# Minibinder design review: a Methylocystaceae hemerythrin family protein

The target is a hemerythrin family protein from a Methylocystaceae bacterium.

Target sequence: MNLPKPSAQYPELAIWTMDATHAKAFQLIDNINQSNNKDLLLMVEVFVDHTKEHFEQERLVMLETDFPAYREHETEHARLLGDIIQFQSALKRGRVNFARQFFKNALPEILENHIRQVDSALAAHIKKVNGSKPIAL

Starting binder: QTIEELLKKEKLSEDELEKVLSALAGGKDEEKEVKSIAEKMSPKVKEQLKELAKKSLAYAYIYKNMMEALQ

This is the structural model for those sequences.
């Protein structure tokens, strides 16, 4: 991921912020997948907290830019977060292998599709609306 | 209660569905096991899984892999 040029590339800075947050999400998933069972619940909790913060920041950006598909995007966030919390709950109930398969196999593909298919529309809208203007969060 | 007994029931509880979904969760890493489970599964249990898949991205992923294993 390239560092954006400093001049009039504020939409890239907003996209850069999204890209950095997405990269952190995948890093946290890697941490979960490399963790031992003793640390697993804590690592999942860190990921849940990151995801909540990330989705809230995207929500504020969608409101600031009057994103036309706000409701659809928020619905996808709720579905994604709901799944993540569901597998956190399964882990708390002792379903360790089930939770690990979600974070190892399902979640990376689901998150990639969300970024590619849903976040890409938001990123395009931000660039269209803001030109060089910074995103206010 | 074994996974094979669950697969033949007409209706599974949420706990029982979770056990079946967990057995299917290996996806391509456990393709032979996933296929074996899918082949033994009653039409009623498949329908229950299909309805769950409408509500969860993770269960949709598991269901898709199960159906691909059956080809």
């Amino acid at each position: 991921m390239n560092l954006p040029k400093p001049s009039a590339q504020y939409p890239e800075l907003a996209i850069w912020t999204m890209d950095a947050t997405h990269a952190k999400a995948f890093q946290l998933i890697d941490n979960i997948n490399q963790s031992n069972n003793k640390d697993l619940l804590l690592m999942v909790e860190v990921f849940v907290d990151h995801t909540k913060e990330h989705f809230e920041q995207e929500r504020l950006v969608m409101l600031e830019t009057d994103f036309p598909a706000y409701r659809e995007h928020e619905t996808e966030h709720a579905r994604l977060l709901g799944d993540i919390i569901q597998f956190q709950s399964a882990l708390k109930r002792g379903r360790v292998n089930f939770a690990r398969q979600f974070f190892k196999n399902a979640l990376p593909e689901i998150l990639e599709n969300h970024i590619r298919q849903v976040d890409s529309a938001l990123a395009a809208h931000i660039k269209k609306v803001n030109g060089s203007k910074p995103i206010a969060l | 209660q074994t996974i094979e007994e669950l697969l033949k029931k007409e209706k599974l509880s949420e706990d029982e569905l979770e056990k079946v979904l967990s057995a299917l969760a290996g996806g391509k890493d456990e393709e032979k096991e996933v296929k074996s489970i899918a082949e033994k599964m009653s039409p009623k249990v498949k329908e229950q899984l299909k309805e769950l898949a409408k509500k969860s991205l993770a269960y949709a992923y598991i269901y898709k892999n199960m159906m691909e294993a059956l080809q």

All structures and binding effects here are computed, not measured.

## Helix 2 and the start of helix 5

Round 1 makes the binder substitutions S22->M/S56->L, and computed binding goes down sharply. The parent's S22 rests against target F98, and its S56 hydrogen-bonds to target D83. Leucine cannot make that bond, a possible cause, but the variant yields no reliable complex to inspect.

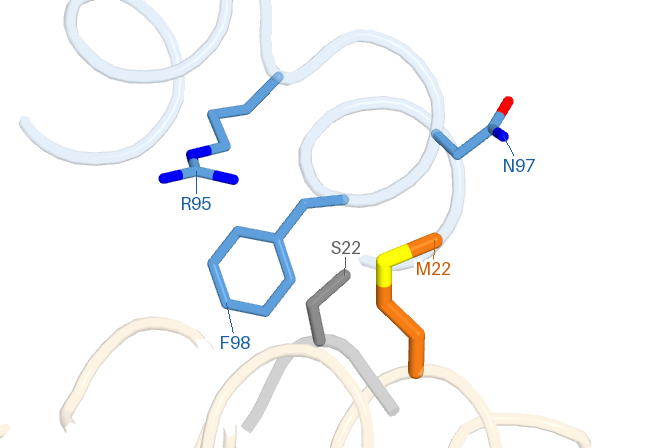
S22->M near target R95, N97 and F98, with the old side chain gray, the new one orange and target residues blue. Dashes in these pictures mark polar contacts in a single prediction; the description keeps to bonds found in a majority of the models.

Round 2, S36->E/L57->P, is predicted to be neutral, so the parent stays. Binder position 36 lies off the interface. Proline, lacking a backbone NH, loses the hydrogen bond to target D83, along with the contact with target L80. New packing of binder P57 and A58 against that aspartate may compensate.

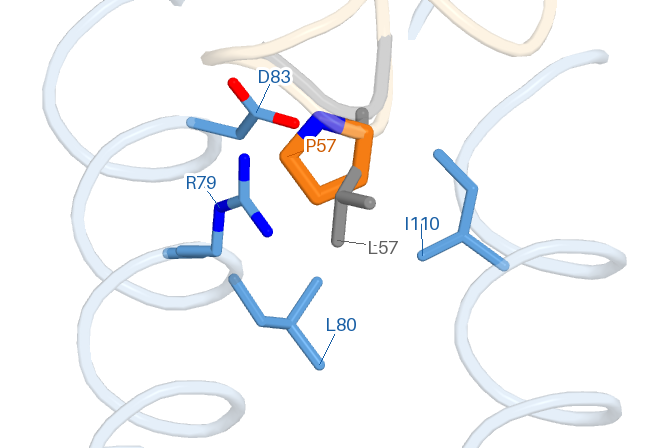
L57->P beside target R79, L80, D83 and I110.

In round 3, L21->V/Y59->M is predicted to be strongly deleterious. In the parent, L21 touches target F98, while Y59 lies against target Q86 and F87 and hydrogen-bonds to the glutamine. Valine is shorter and methionine has no hydroxyl, but without a dependable model either explanation is tentative.

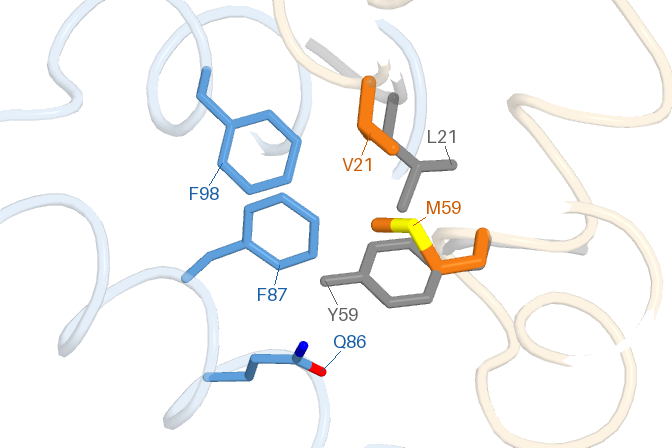
L21->V/Y59->M with target Q86, F87 and F98.

With K19->D/L57->F in round 4, computed binding goes up, and this design becomes the parent. Binder K19 had no lasting contact, whereas D19 forms a salt bridge with target R95. Binder D15 also engages target R93 and R95. Binder F57 keeps leucine's contacts with target R79, L80, D83 and I110. Better charge pairing and a broader nonpolar surface could both contribute.

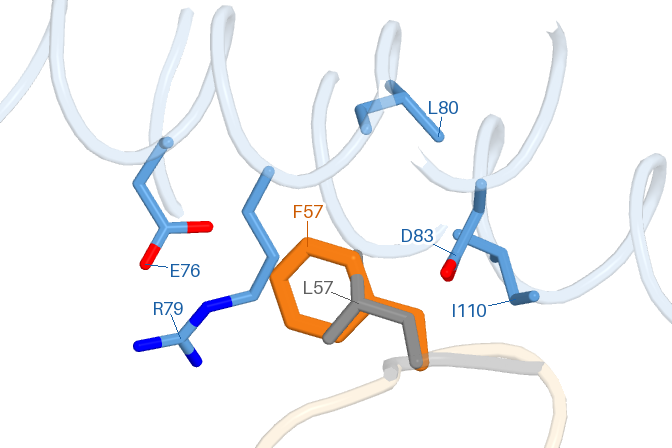
L57->F among target E76, R79, L80, D83 and I110.

Round 5 tries S56->A/F57->L, and computed binding falls steeply. Binder L57 keeps the same partners, but A56 cannot hydrogen-bond to target D83, and binder K64 loses its salt bridge to target E109. The missing hydroxyl in the loop is a plausible cause, though its effect is not isolated.

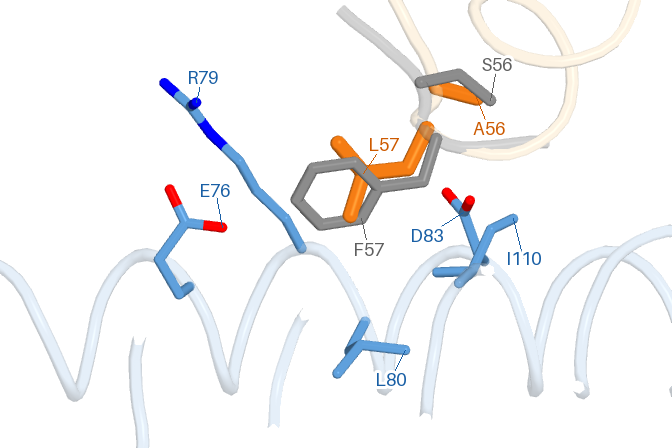
S56->A/F57->L near target R79, L80, D83 and I110.

Round 6 brings E18->L/D19->F and a large drop in computed binding. Binder E18 paired with target R93 and R95, and binder D19 with the latter. The leucine only grazes the target, the phenylalanine finds no stable partner, and binder D15 loses its polar contacts too. These arginines appear to need acidic partners.

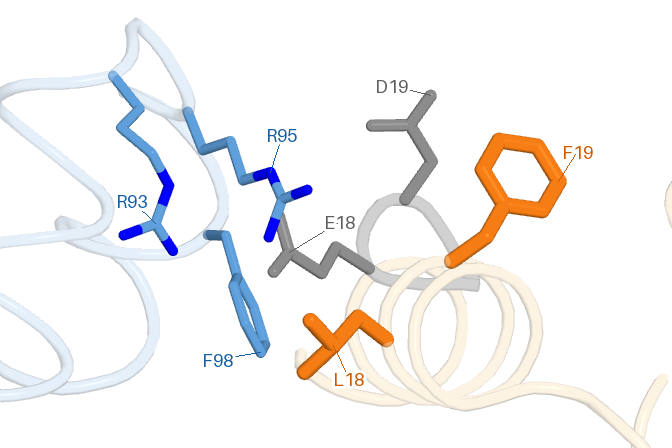
E18->L/D19->F facing target R93, R95 and F98.

## Along the face of helix 5

Round 7, Y61->R/K64->I, is predicted to be deleterious. Binder Y61 lay across target N105, A106 and E109. Arginine takes over the salt bridge to target E109 that binder position 64 gives up, but may replace the ring's packing poorly. Binder D15 also loses its bonds to the target arginines.

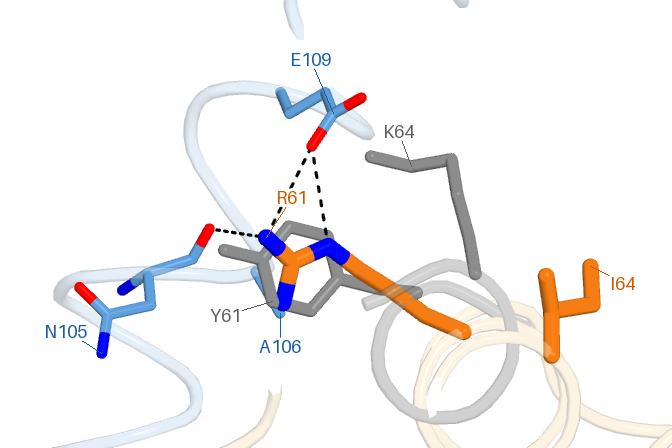
Y61->R/K64->I beside target N105, A106 and E109.

In round 8, F57->R/Y59->K sends computed binding far down. Binder R57 gains salt bridges with target E76 and D83 but sits near the positive target R79 and leaves target L80. Binder K59 lacks tyrosine's hydrogen bond to target Q86, and binder A58 loses its backbone bond to target D83. The new charge pairs apparently cannot repay these losses.

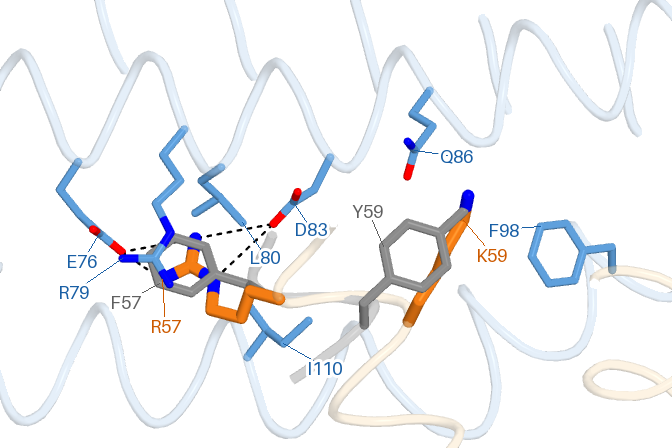
F57->R/Y59->K with target E76, R79, D83 and Q86.

For round 9's D15->E/A58->V, the predicted effect is strongly deleterious. Binder E15 keeps a backbone hydrogen bond with target R95 but drops the salt bridge to target R93. Binder V58 retains alanine's contacts with target F87 and F102 and adds packing against target D83 and I110, while binder K64 loses its bridge to target E109. The lost bridges, or a branched residue fitting the helix poorly, may outweigh the added packing.

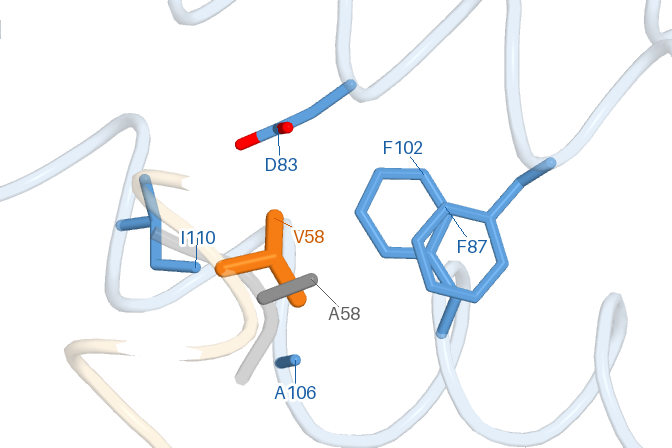
A58->V among target D83, F87, F102, A106 and I110.

Round 10, F57->L/A58->Y, leaves computed binding about level and is not carried forward. Binder Y58 keeps alanine's partners and reaches target A106, so size alone seems no barrier here. Binder L57 trades target R79 for E76, and binder Y59 loses its hydrogen bond to target Q86. Gains and losses may cancel.

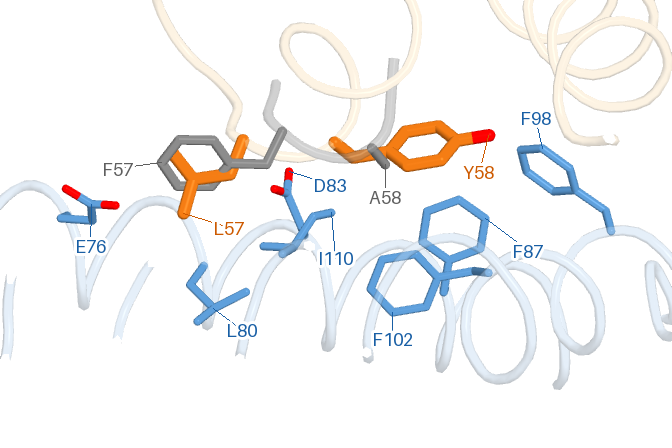
F57->L/A58->Y near target L80, D83, F87 and F102.

## The scaffold and the aromatic contacts

Round 11 introduces K11->N/L49->I, which is predicted to be beneficial and gives the new parent. Neither binder position, one in a loop and one in helix 4, holds a target contact before or after. Binder F57 gains packing against target E76, hinting at an indirect adjustment, but the contacts do not really explain the improvement.

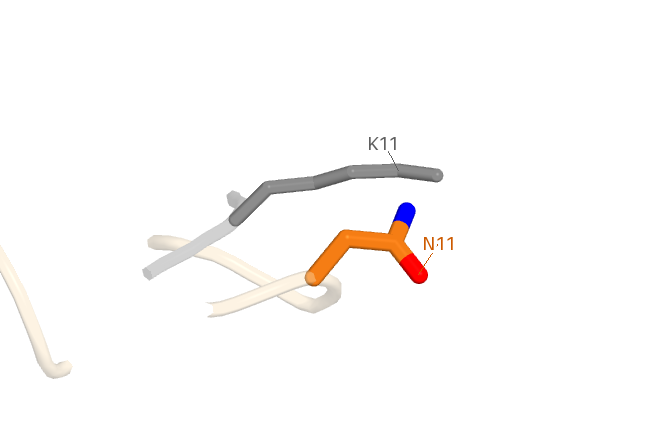
K11->N, with no target residue close enough to draw.

Round 12 tests L21->A/Y61->R, and computed binding goes down markedly. Alanine scarcely reaches target F98, which leucine covered. Binder R61 again pairs with target E109, but binder K64 loses its own bridge there. Both designs carrying R61 fare worse, although neither isolates it.

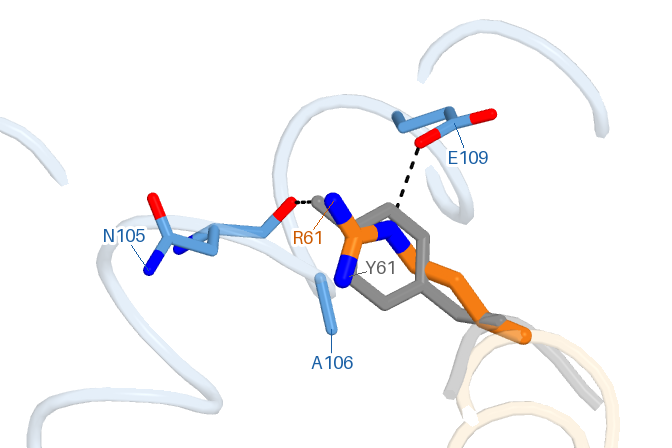
Y61->R against target N105, A106 and E109.

In round 13, E31->V/F57->Y lowers computed binding. Binder Y57 hydrogen-bonds to target E76 and keeps most of phenylalanine's packing, while binder S22 loses a backbone hydrogen bond with target Q101. Binder position 31, in helix 3, stays clear of the target. The contacts offer no clear cause.

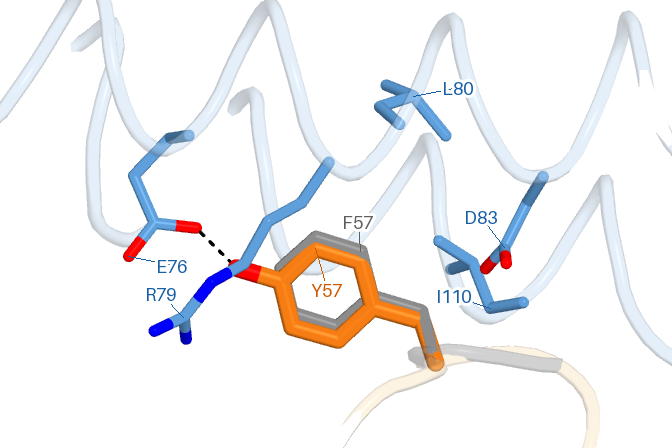
F57->Y with target E76, R79, L80, D83 and I110.

Round 14, F57->Y/Y59->N, is predicted to be highly deleterious. Binder Y57 again bonds to target E76, this time losing target L80. The shorter binder N59 only brushes target Q86, and binder D15 disengages from the target arginines. Since the drop exceeds that of round 13, losing binder Y59 probably matters.

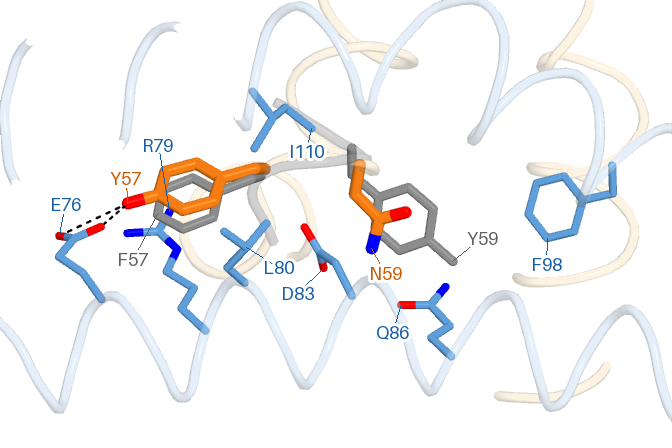
F57->Y/Y59->N near target E76, L80, D83 and Q86.

## The charged edges

With K55->E/Y61->E in round 15, computed binding drops heavily. Binder position 55 only skims target R79 in either form. Binder E61 gives up tyrosine's packing and its hydrogen bond to the backbone of target N105, and places a negative charge beside target E109, where repulsion is likely.

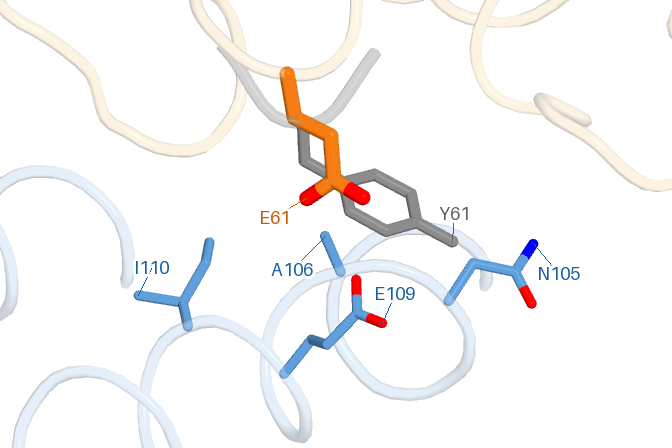
Y61->E beside target N105, A106, E109 and I110.

Round 16 makes D19->K/F57->T, predicted to be severely deleterious. No trustworthy bound arrangement emerges. Judging from the parent, lysine would remove an acidic partner of target R95, and threonine would offer much less surface to target L80 and I110.

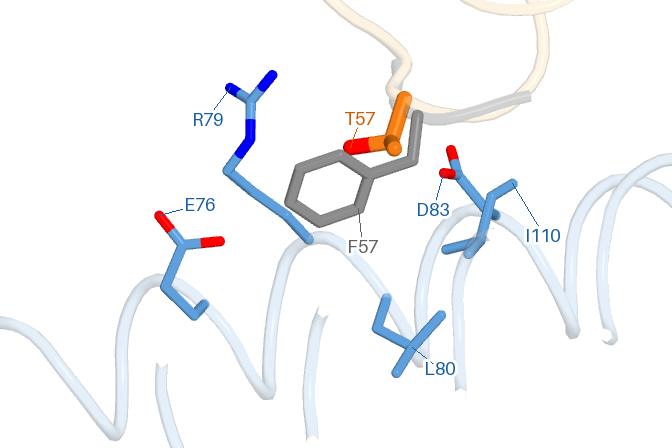
F57->T with target E76, R79, L80, D83 and I110.

After E14->Q/K54->E in round 17, computed binding is essentially unchanged, and the parent stays. Binder position 14 remains at the fringe of target R93, and binder position 54 loses only a glancing contact with target R79. Such peripheral charges seem to count for little.

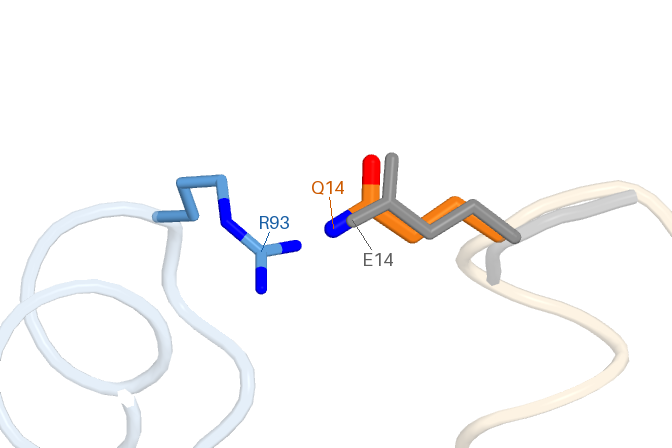
E14->Q near target R93.

## The interface as a whole

The best design comes from round 11 and carries K11->N/K19->D/L49->I/L57->F. Its computed binding is far above that of the starting binder, and its interface is modelled with confidence.

Final binder: QTIEELLKKENLSEDELEDVLSALAGGKDEEKEVKSIAEKMSPKVKEQIKELAKKSFAYAYIYKNMMEALQ

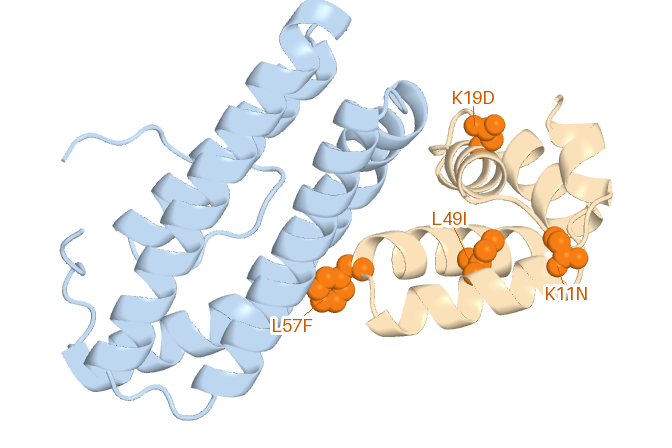
The final complex, with the target pale blue, the binder pale orange and side chains that differ from the start as orange spheres.

On binder helix 2, the predictions favor acidic D15, E18 and D19 facing target R93 and R95, with L21 and a small S22 against target F98. At target D83, they favor hydrogen bonds from the binder's S56 hydroxyl and the backbone of positions 57 and 58.

On helix 5, they favor a nonpolar residue at 57, phenylalanine in the best design, against target L80 and I110. Alanine at 58 suits target F87 and F102, though tyrosine is tolerated alongside binder L57. Binder Y59 serves target Q86, binder Y61 covers target N105, A106 and E109, and binder K64 pairs with that glutamate.

The predictions argue against removing the acids at binder positions 18 and 19, shortening L21, losing the S56 hydroxyl, or putting charges at 57, 59 or 61. Every round changes two residues, so each single-position preference remains an inference.